The target was nucleoside 2-deoxyribosyltransferase from Lapidilactobacillus.

Target sequence: MIFVVKVYLAGPFFDKFGIEARRVAQVKAVLSCNETVDTIFSPKDEDVTDPVISQLTFMSAEWQQAVFEHDLEGLLAADVLVVIADSETNMNGSDDGTAFEVGYWYAMNQVQQQANGATPKPVVLLAQSTDKLNLMLAKATTYFTQNLLDLRRLDFNQIPQRDFVGEVN

Starting binder sequence: SAKTLRWIGAALEALGFVILAFNIVMNDNEIDPEEKEYLRKEMIKDIKDMQQLIKELIEEYKRER

Here is the predicted structure of the unmutated complex.
């Protein structure tokens, strides 16, 4: 029986030139073509599609709280974290929100592993450039790839270990 | 299969998005030249990746027939 996997797609919310929306759309398209992927939780999609968030005034206190809680619920429900580490701001790297999500994910898995021996849920990191990746993201990664099409080819039920190779900062 | 055709459609849509973003960036004269060159290289790779995906999906569709 093929098991199907819930993916949380972490990527930058800031979109200076419309480039980050492009990368999110590409990754979503590739993941949707992977038969082992069941659902994709994308915070950008949730801002538009969630009936509570979509009715709140953008950046109001209520909007901010609802987005925060909803994204954390999405992280808790997911089986695999997919990280888009490409950024338009430093020619590579990720934004602060993405880094927080990876840190939260990593901490949750460490606690669960210590408490009940649970296998850590994997982090799949995609970056087109290897010039400067945040050290904490690099070390939190289970499977690193520069190739978008690897996301179609992976069996999300059995993510292999593949360390980041490149320059950290 | 109908599923593979839907995947091809989604991939074509995503490629269109990349090409649109490429044209916007390349025609913007206010972007720093070094940043523009970085973005150009990244988006060309994105286009090639989507072309490769579409090629693979088309070959799958042919094998399903």
């Amino acid at each position: 029986m093929i098991f199907v996997v819930k993916v949380y797609l972490a990527g930058p919310f800031f979109d200076k030139f419309g480039i980050e929306a492009r990368r999110v759309a590409q990754v979503k398209a590739v993941l949707s073509c992977n038969e082992t992927v069941d659902t994709i939780f994308s915070p950008k999609d949730e801002d538009v599609t969630d009936p509570v968030i979509s009715q709140l005034t953008f950046m109001s206190a209520e909007w901010q709280q609802a987005v925060f809680e909803h994204d954390l619920e999405g992280l808790l429900a997911a089986d695999v974290l997919v990280v888009i580490a490409d950024s338009e701001t430093n020619m590579n790297g990720s934004d602060d929100g993405t880094a927080f999500e990876v840190g939260y994910w990593y901490a949750m898995n460490q606690v669960q592993q210590q408490a009940n021996g649970a296998t850590p849920k994997p982090v799949v990191l995609l970056a087109q450039s290897t010039d400067k990746l945040n050290l904490m993201l690099a070390k939190a990664t289970t499977y690193f790839t520069q190739n978008l099409l690897d996301l179609r080819r992976l069996d999300f039920n059995q993510i292999p270990q593949r360390d980041f190779v490149g320059e950290v900062n | 299969s109908a599923k593979t055709l839907r995947w091809i459609g989604a991939a074509l849509e995503a490629l269109g998005f990349v090409i649109l973003a490429f044209n916007i960036v390349m025609n913007d004269n206010e972007i720093d030249p070094e940043e523009k060159e970085y973005l150009r290289k990244e988006m060309i790779k994105d286009i090639k990746d989507m072309q490769q995906l579409i090629k693979e999906l088309i070959e799958e569709y042919k094998r399903e027939r």

All structures were computed, and every statement about binding is a prediction drawn from a modeled interface rather than a measurement.

## Trial 1: L53->R

L53->R was predicted to weaken binding relative to the starting design, which remained the reference, the best design so far. On the binder's second helix, L53 had rested against target L149. The variant could not be placed reliably, possibly because a charged side chain suited this nonpolar spot poorly.

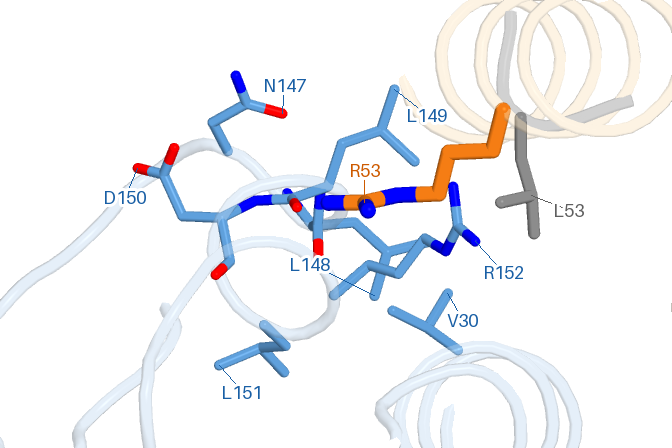
L53->R overlaid on the reference pose near target V30, L149 and R152, with the old side chain gray, the new one orange and target residues blue. Here and below, any dashes link polar atoms that lie close in one sampled model; only those that persist from model to model count as bonds in the text.

## Trial 2: L53->F/R65->Q

The pair L53->F/R65->Q was predicted to strengthen binding and became the reference. F53 kept the contact with target L149 and also reached A29, V30 and C33, suggesting that the ring filled a hydrophobic patch more fully than leucine. The binder's first helix gained contacts with target I19 and A25 while losing others, including a hydrogen bond to S32. Binder position 65 made no lasting contact in either form, so F53 was the likelier contributor, though it was not tested alone.

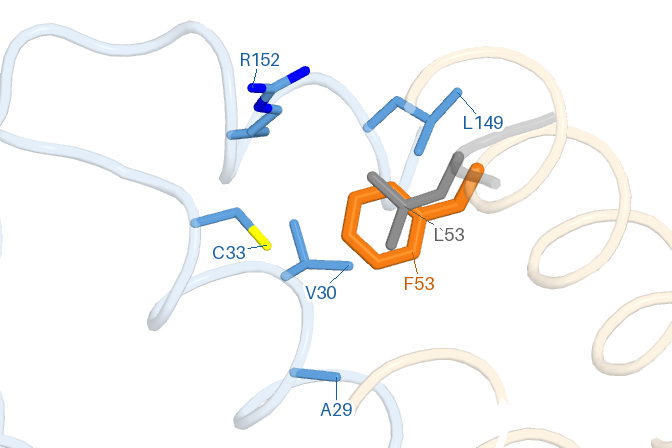
L53->F among target A29, V30, C33, L149 and R152.

## Trial 3: A10->I

Predicted binding strengthened with A10->I, and the swap was carried forward. Alanine on the first helix had only grazed target A29, whereas isoleucine packed against it. The larger nonpolar side chain probably closed a gap, although binder A14 lost its contact with target A25.

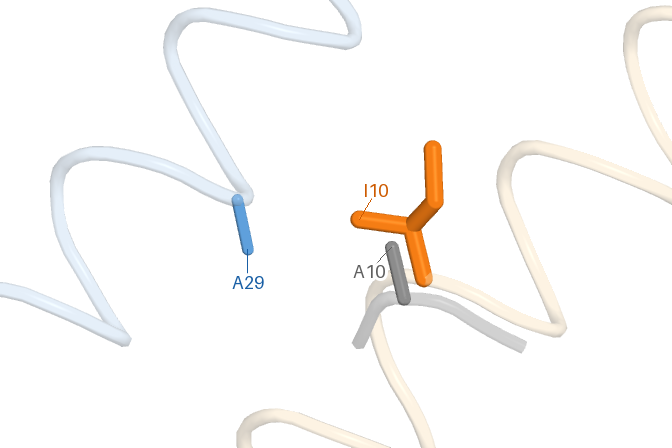
A10->I beside target A29.

## Trial 4: F53->I/L57->D

F53->I/L57->D was predicted to weaken binding greatly and was dropped. Binder F53 had covered the patch around target V30 and L149, while L57, a turn further along, had brushed target R152. No dependable bound structure emerged. Losing the ring, placing a charge beside the patch, or both could have been responsible.

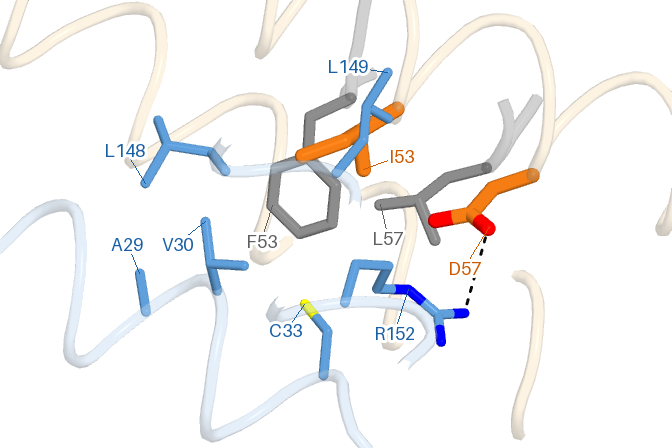
F53->I/L57->D near target A29, V30, C33, L149 and R152.

## Trial 5: A21->V

The binder swap A21->V was predicted to strengthen binding, giving a new reference. Valine on the first helix retained alanine's contacts with target I19 and R22 and added G18. Glycine leaves room for a close approach, which a small branched side chain may have exploited. Binder I24 and D28 also settled against target F17, although binder D46 lost a salt bridge to target R23.

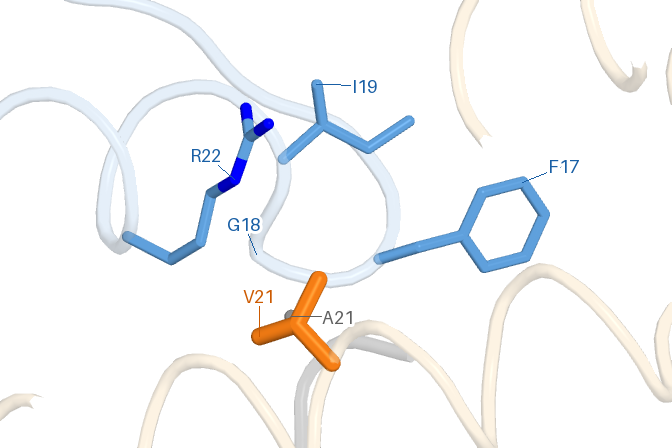
Binder A21->V with target F17, G18, I19 and R22.

## Trial 6: Y38->F/D46->K

With Y38->F/D46->K, predicted binding weakened sharply, so the reference stood. On the second helix, Y38 had no stable partner, but D46 had formed a salt bridge with target R22, hydrogen-bonded to Q128 and leaned on Q26. The variant's placement was uncertain. Repulsion between lysine and target R22 was a plausible cause, though the swaps were not separated.

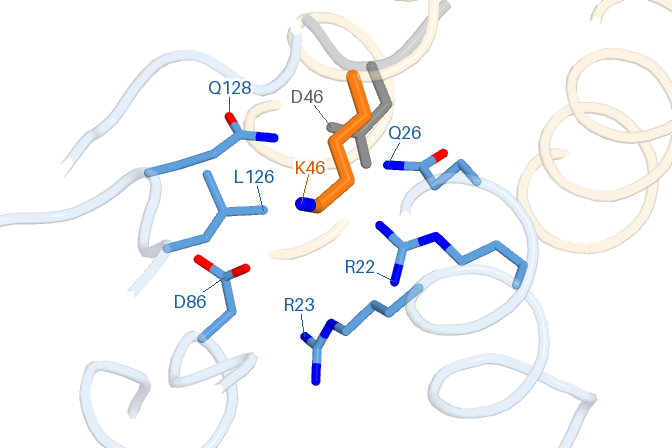
D46->K overlaid on the reference pose near target R22, R23, Q26 and Q128.

## Trial 7: E56->R

On its own, E56->R was predicted to weaken binding severely and was not kept. Binder E56, on the second helix, had made a salt bridge with target R153. The variant lacked a credible pose, consistent with an attractive charge pair turning into a repulsive one.

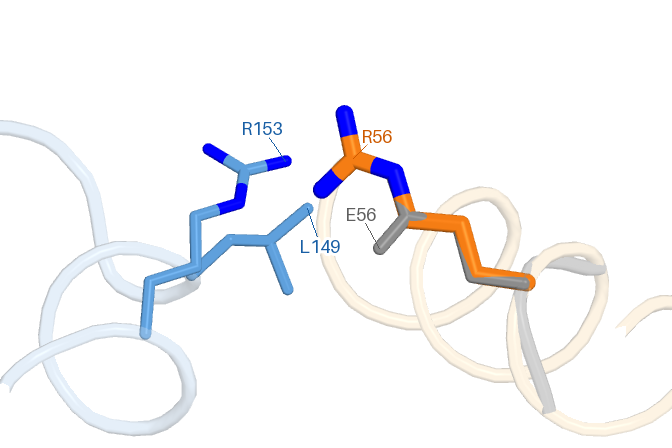
E56->R overlaid on the reference pose beside target L149 and R153.

## Trial 8: F53->A

F53->A was predicted to weaken binding greatly, and phenylalanine stayed. Its ring had touched target A29, V30, C33, L149 and R152, a span that alanine's methyl group could hardly cover. The model found no reliable arrangement for the variant, supporting the view that F53 served as an anchor.

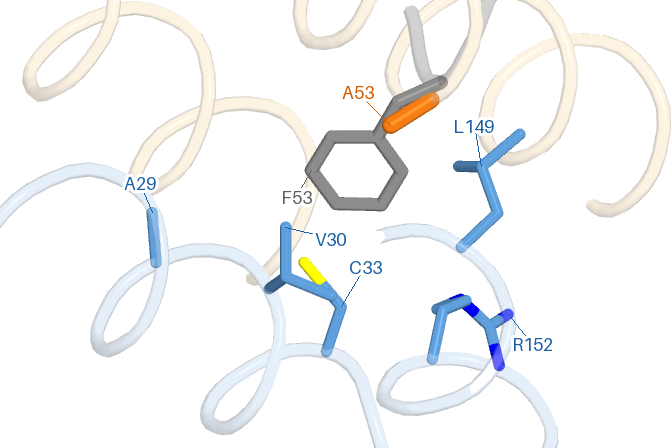
F53->A facing target A29, V30, C33, L149 and R152.

## Trial 9: E34->R

E34->R left predicted binding essentially unchanged, and the reference was retained. Near the start of the second helix, E34 had only skimmed target M91, and arginine found no lasting partner. This charge reversal was probably tolerated because the glutamate had no salt bridge with the target to lose.

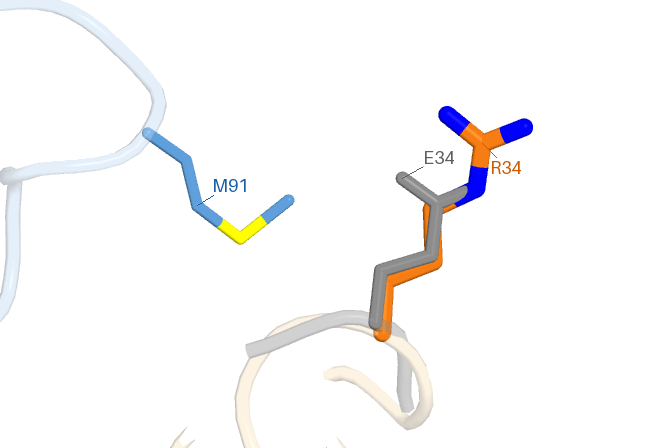
E34->R near target M91.

## Trial 10: L39->G/E60->A

Binding was predicted to weaken markedly with L39->G/E60->A, which was set aside. Each swap removed a contact from the second helix: L39 had packed against target I19, and E60 had paired with target R152. Binder I24 and D28 also came away from target F17. Glycine may have loosened the helix as well, but the loss could not be divided between the swaps.

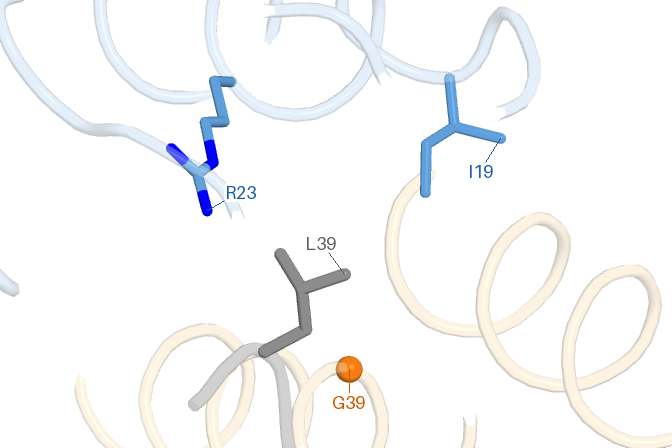
L39->G near target I19 and R23.

## Trial 11: V25->I/L57->W

V25->I/L57->W was predicted to weaken binding greatly, so neither swap was kept. V25 on the first helix had sat against target I19, and L57 on the second had lain at the edge of target R152. Both replacements added bulk and may have caused crowding, but without a trustworthy pose the contacts could not settle the cause.

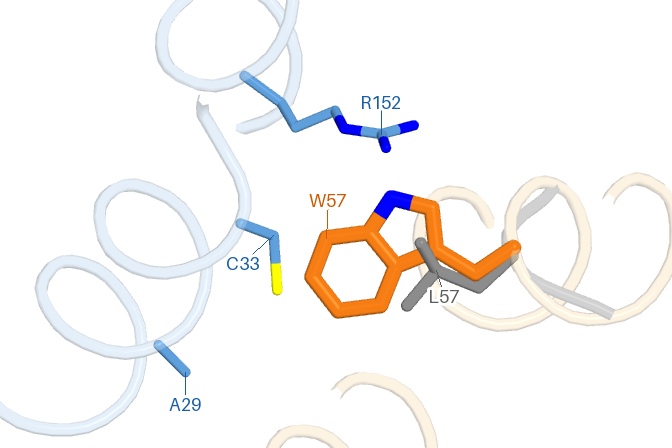
L57->W overlaid on the reference pose near target A29, C33 and R152.

## Trial 12: W7->N/D46->Y

A large predicted weakening followed W7->N/D46->Y, leaving the reference in place. On the first helix, N7 still touched target C33 but lost tryptophan's contact with target E35. Binder Y46 reached target R23, E88 and Q128 and hydrogen-bonded to Q26 and S129, yet gave up the salt bridge to R22. The new contacts apparently could not repay the loss of that charge pair, the tryptophan ring, or both.

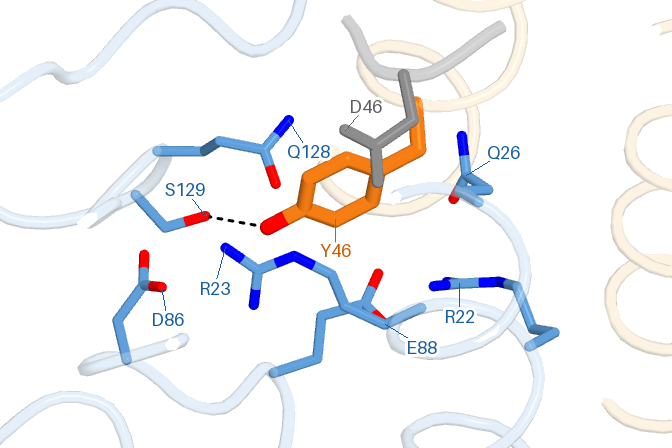
D46->Y among target R22, R23, Q26, E88, Q128 and S129.

## Trial 13: F17->N/M50->E

The binder swaps F17->N/M50->E were predicted to weaken binding sharply and were discarded. F17 on the first helix had lain across target A21, R22 and A25, while M50 on the second had met target Q26. The variant had no well-defined placement, perhaps because polar side chains are costly to strip of water and bury where nonpolar ones had packed.

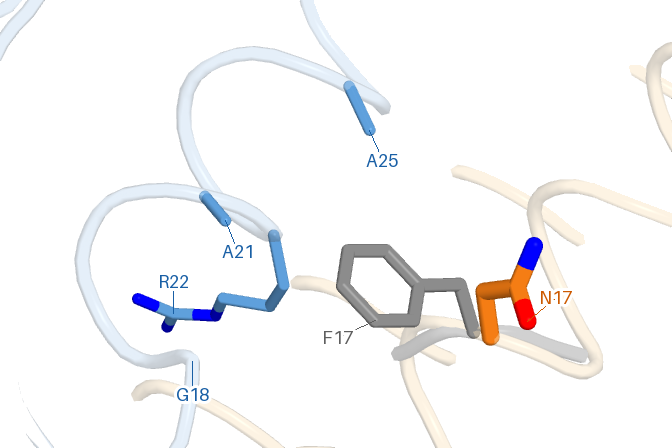
Binder F17->N overlaid on the reference pose near target G18, A21, R22 and A25.

## Trial 14: E35->F/D49->N

E35->F/D49->N, both on the binder's second helix, was predicted to strengthen binding and became the reference. Binder E35 had lacked a stable contact, whereas F35 packed against target E88, and nearby binder Y38 gained a hydrogen bond to target N92. Position 49 stayed at the fringe of target L149. Replacing a negative charge with a ring near the acidic E88 may have helped, but neither swap was tested alone.

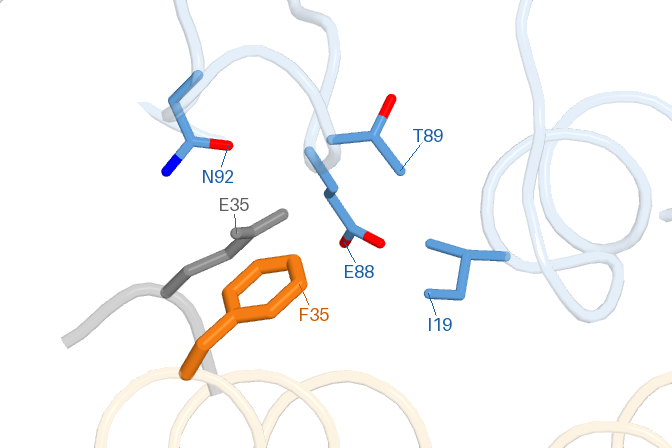
Binder E35->F with target I19, E88, T89 and N92.

## Trial 15: W7->F

Predicted binding held about level with W7->F, so the reference kept tryptophan. Phenylalanine preserved the packing against target C33 and E35 but could not donate a hydrogen bond to the backbone of target S32. That suggested aromatic packing mattered more here than the hydrogen bond.

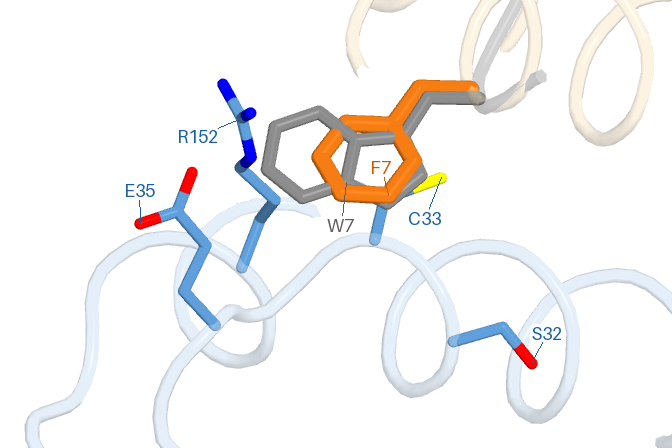
W7->F beside target S32, C33 and E35.

## Trial 16: M43->D/L57->Q

M43->D/L57->Q was predicted to weaken binding severely and went no further. These second-helix residues had made only glancing contacts, M43 with target R22 and L57 with target C33 and R152. Such light contacts did not explain the large loss or the variant's uncertain placement. The nonpolar side chains may have supported the binder's own fold.

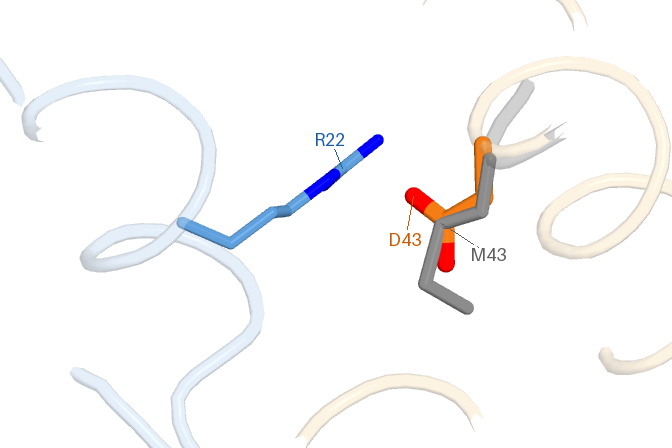
M43->D overlaid on the reference pose near target R22.

## Trial 17: Y38->D/Q52->W

For Y38->D/Q52->W, the prediction was much weaker binding, and the reference stood. Binder Y38 had packed against target E88 and hydrogen-bonded to N92; aspartate did neither and may have been repelled by E88. Binder W52, like the glutamine before it, only grazed target L149. The whole binder also shifted, and its D46 lost a hydrogen bond to target Q26. The contacts pointed toward position 38 without excluding position 52.

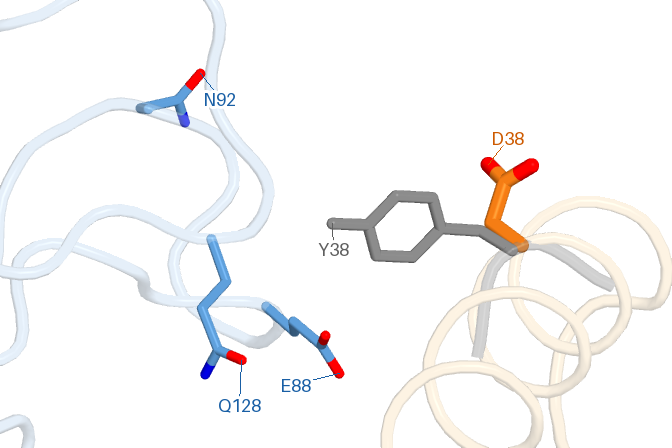
Y38->D near target E88, N92 and Q128.

## Trial 18: F35->W/E60->Y

F35->W/E60->Y was predicted to weaken binding and was not adopted. Binder W35 lay against target I19 instead of E88, and binder Y38 lost its hydrogen bond to target N92. At the helix's other end, Y60 traded a salt bridge with target R152 for faint contact with target E35 and R152. Either change could have accounted for the decline.

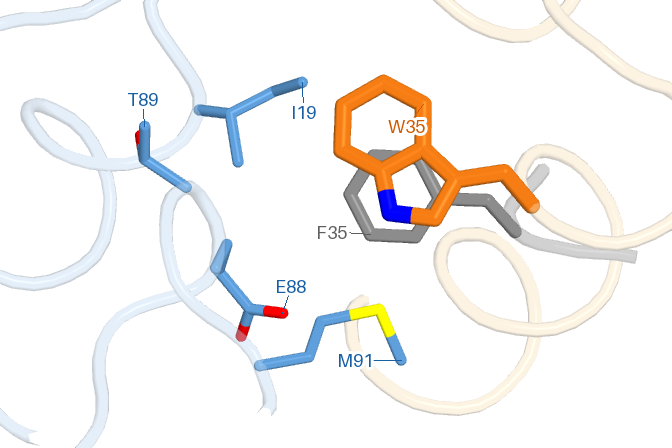
F35->W among target I19, E88, T89 and M91.

## The design and its interface

The best design overall came from trial 14. It carried A10->I/A21->V/E35->F/D49->N/L53->F/R65->Q and was predicted to bind far more strongly than the start, with a confidently modeled interface.

Final binder sequence: SAKTLRWIGIALEALGFVILVFNIVMNDNEIDPEFKEYLRKEMIKDIKNMQQFIKELIEEYKREQ

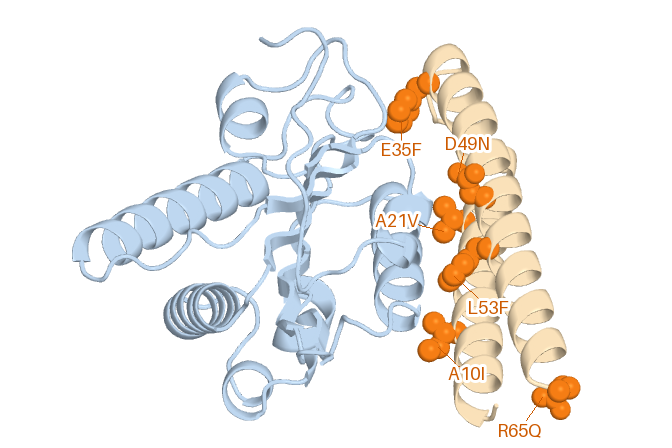
The final complex, with the target pale blue, the binder pale orange and side chains that differ from the start as orange spheres.

The predictions favored phenylalanine at binder position 53, against target A29, V30, C33 and L149. On the first helix they favored branched nonpolar side chains, with I10 on target A29 and V21 beside target G18 and R22, while either tryptophan or phenylalanine served at position 7. Paired swaps gave less direct support for binder F17, L39 and M50 as nonpolar packing residues, and for F35 and Y38 against the target loop bearing E88 and N92.

Around this packing, the predictions favored acidic binder residues opposite target arginines: D46 with R22, E56 with R153 and E60 with R152, of which only E56 was tested alone. They disfavored breaking those charge pairs and shrinking or charging position 53. With the uncertainty that paired swaps leave, they also argued against polar replacements at binder positions 7, 17, 43 and 50, glycine at 39, and polar or very bulky substitutes for L57.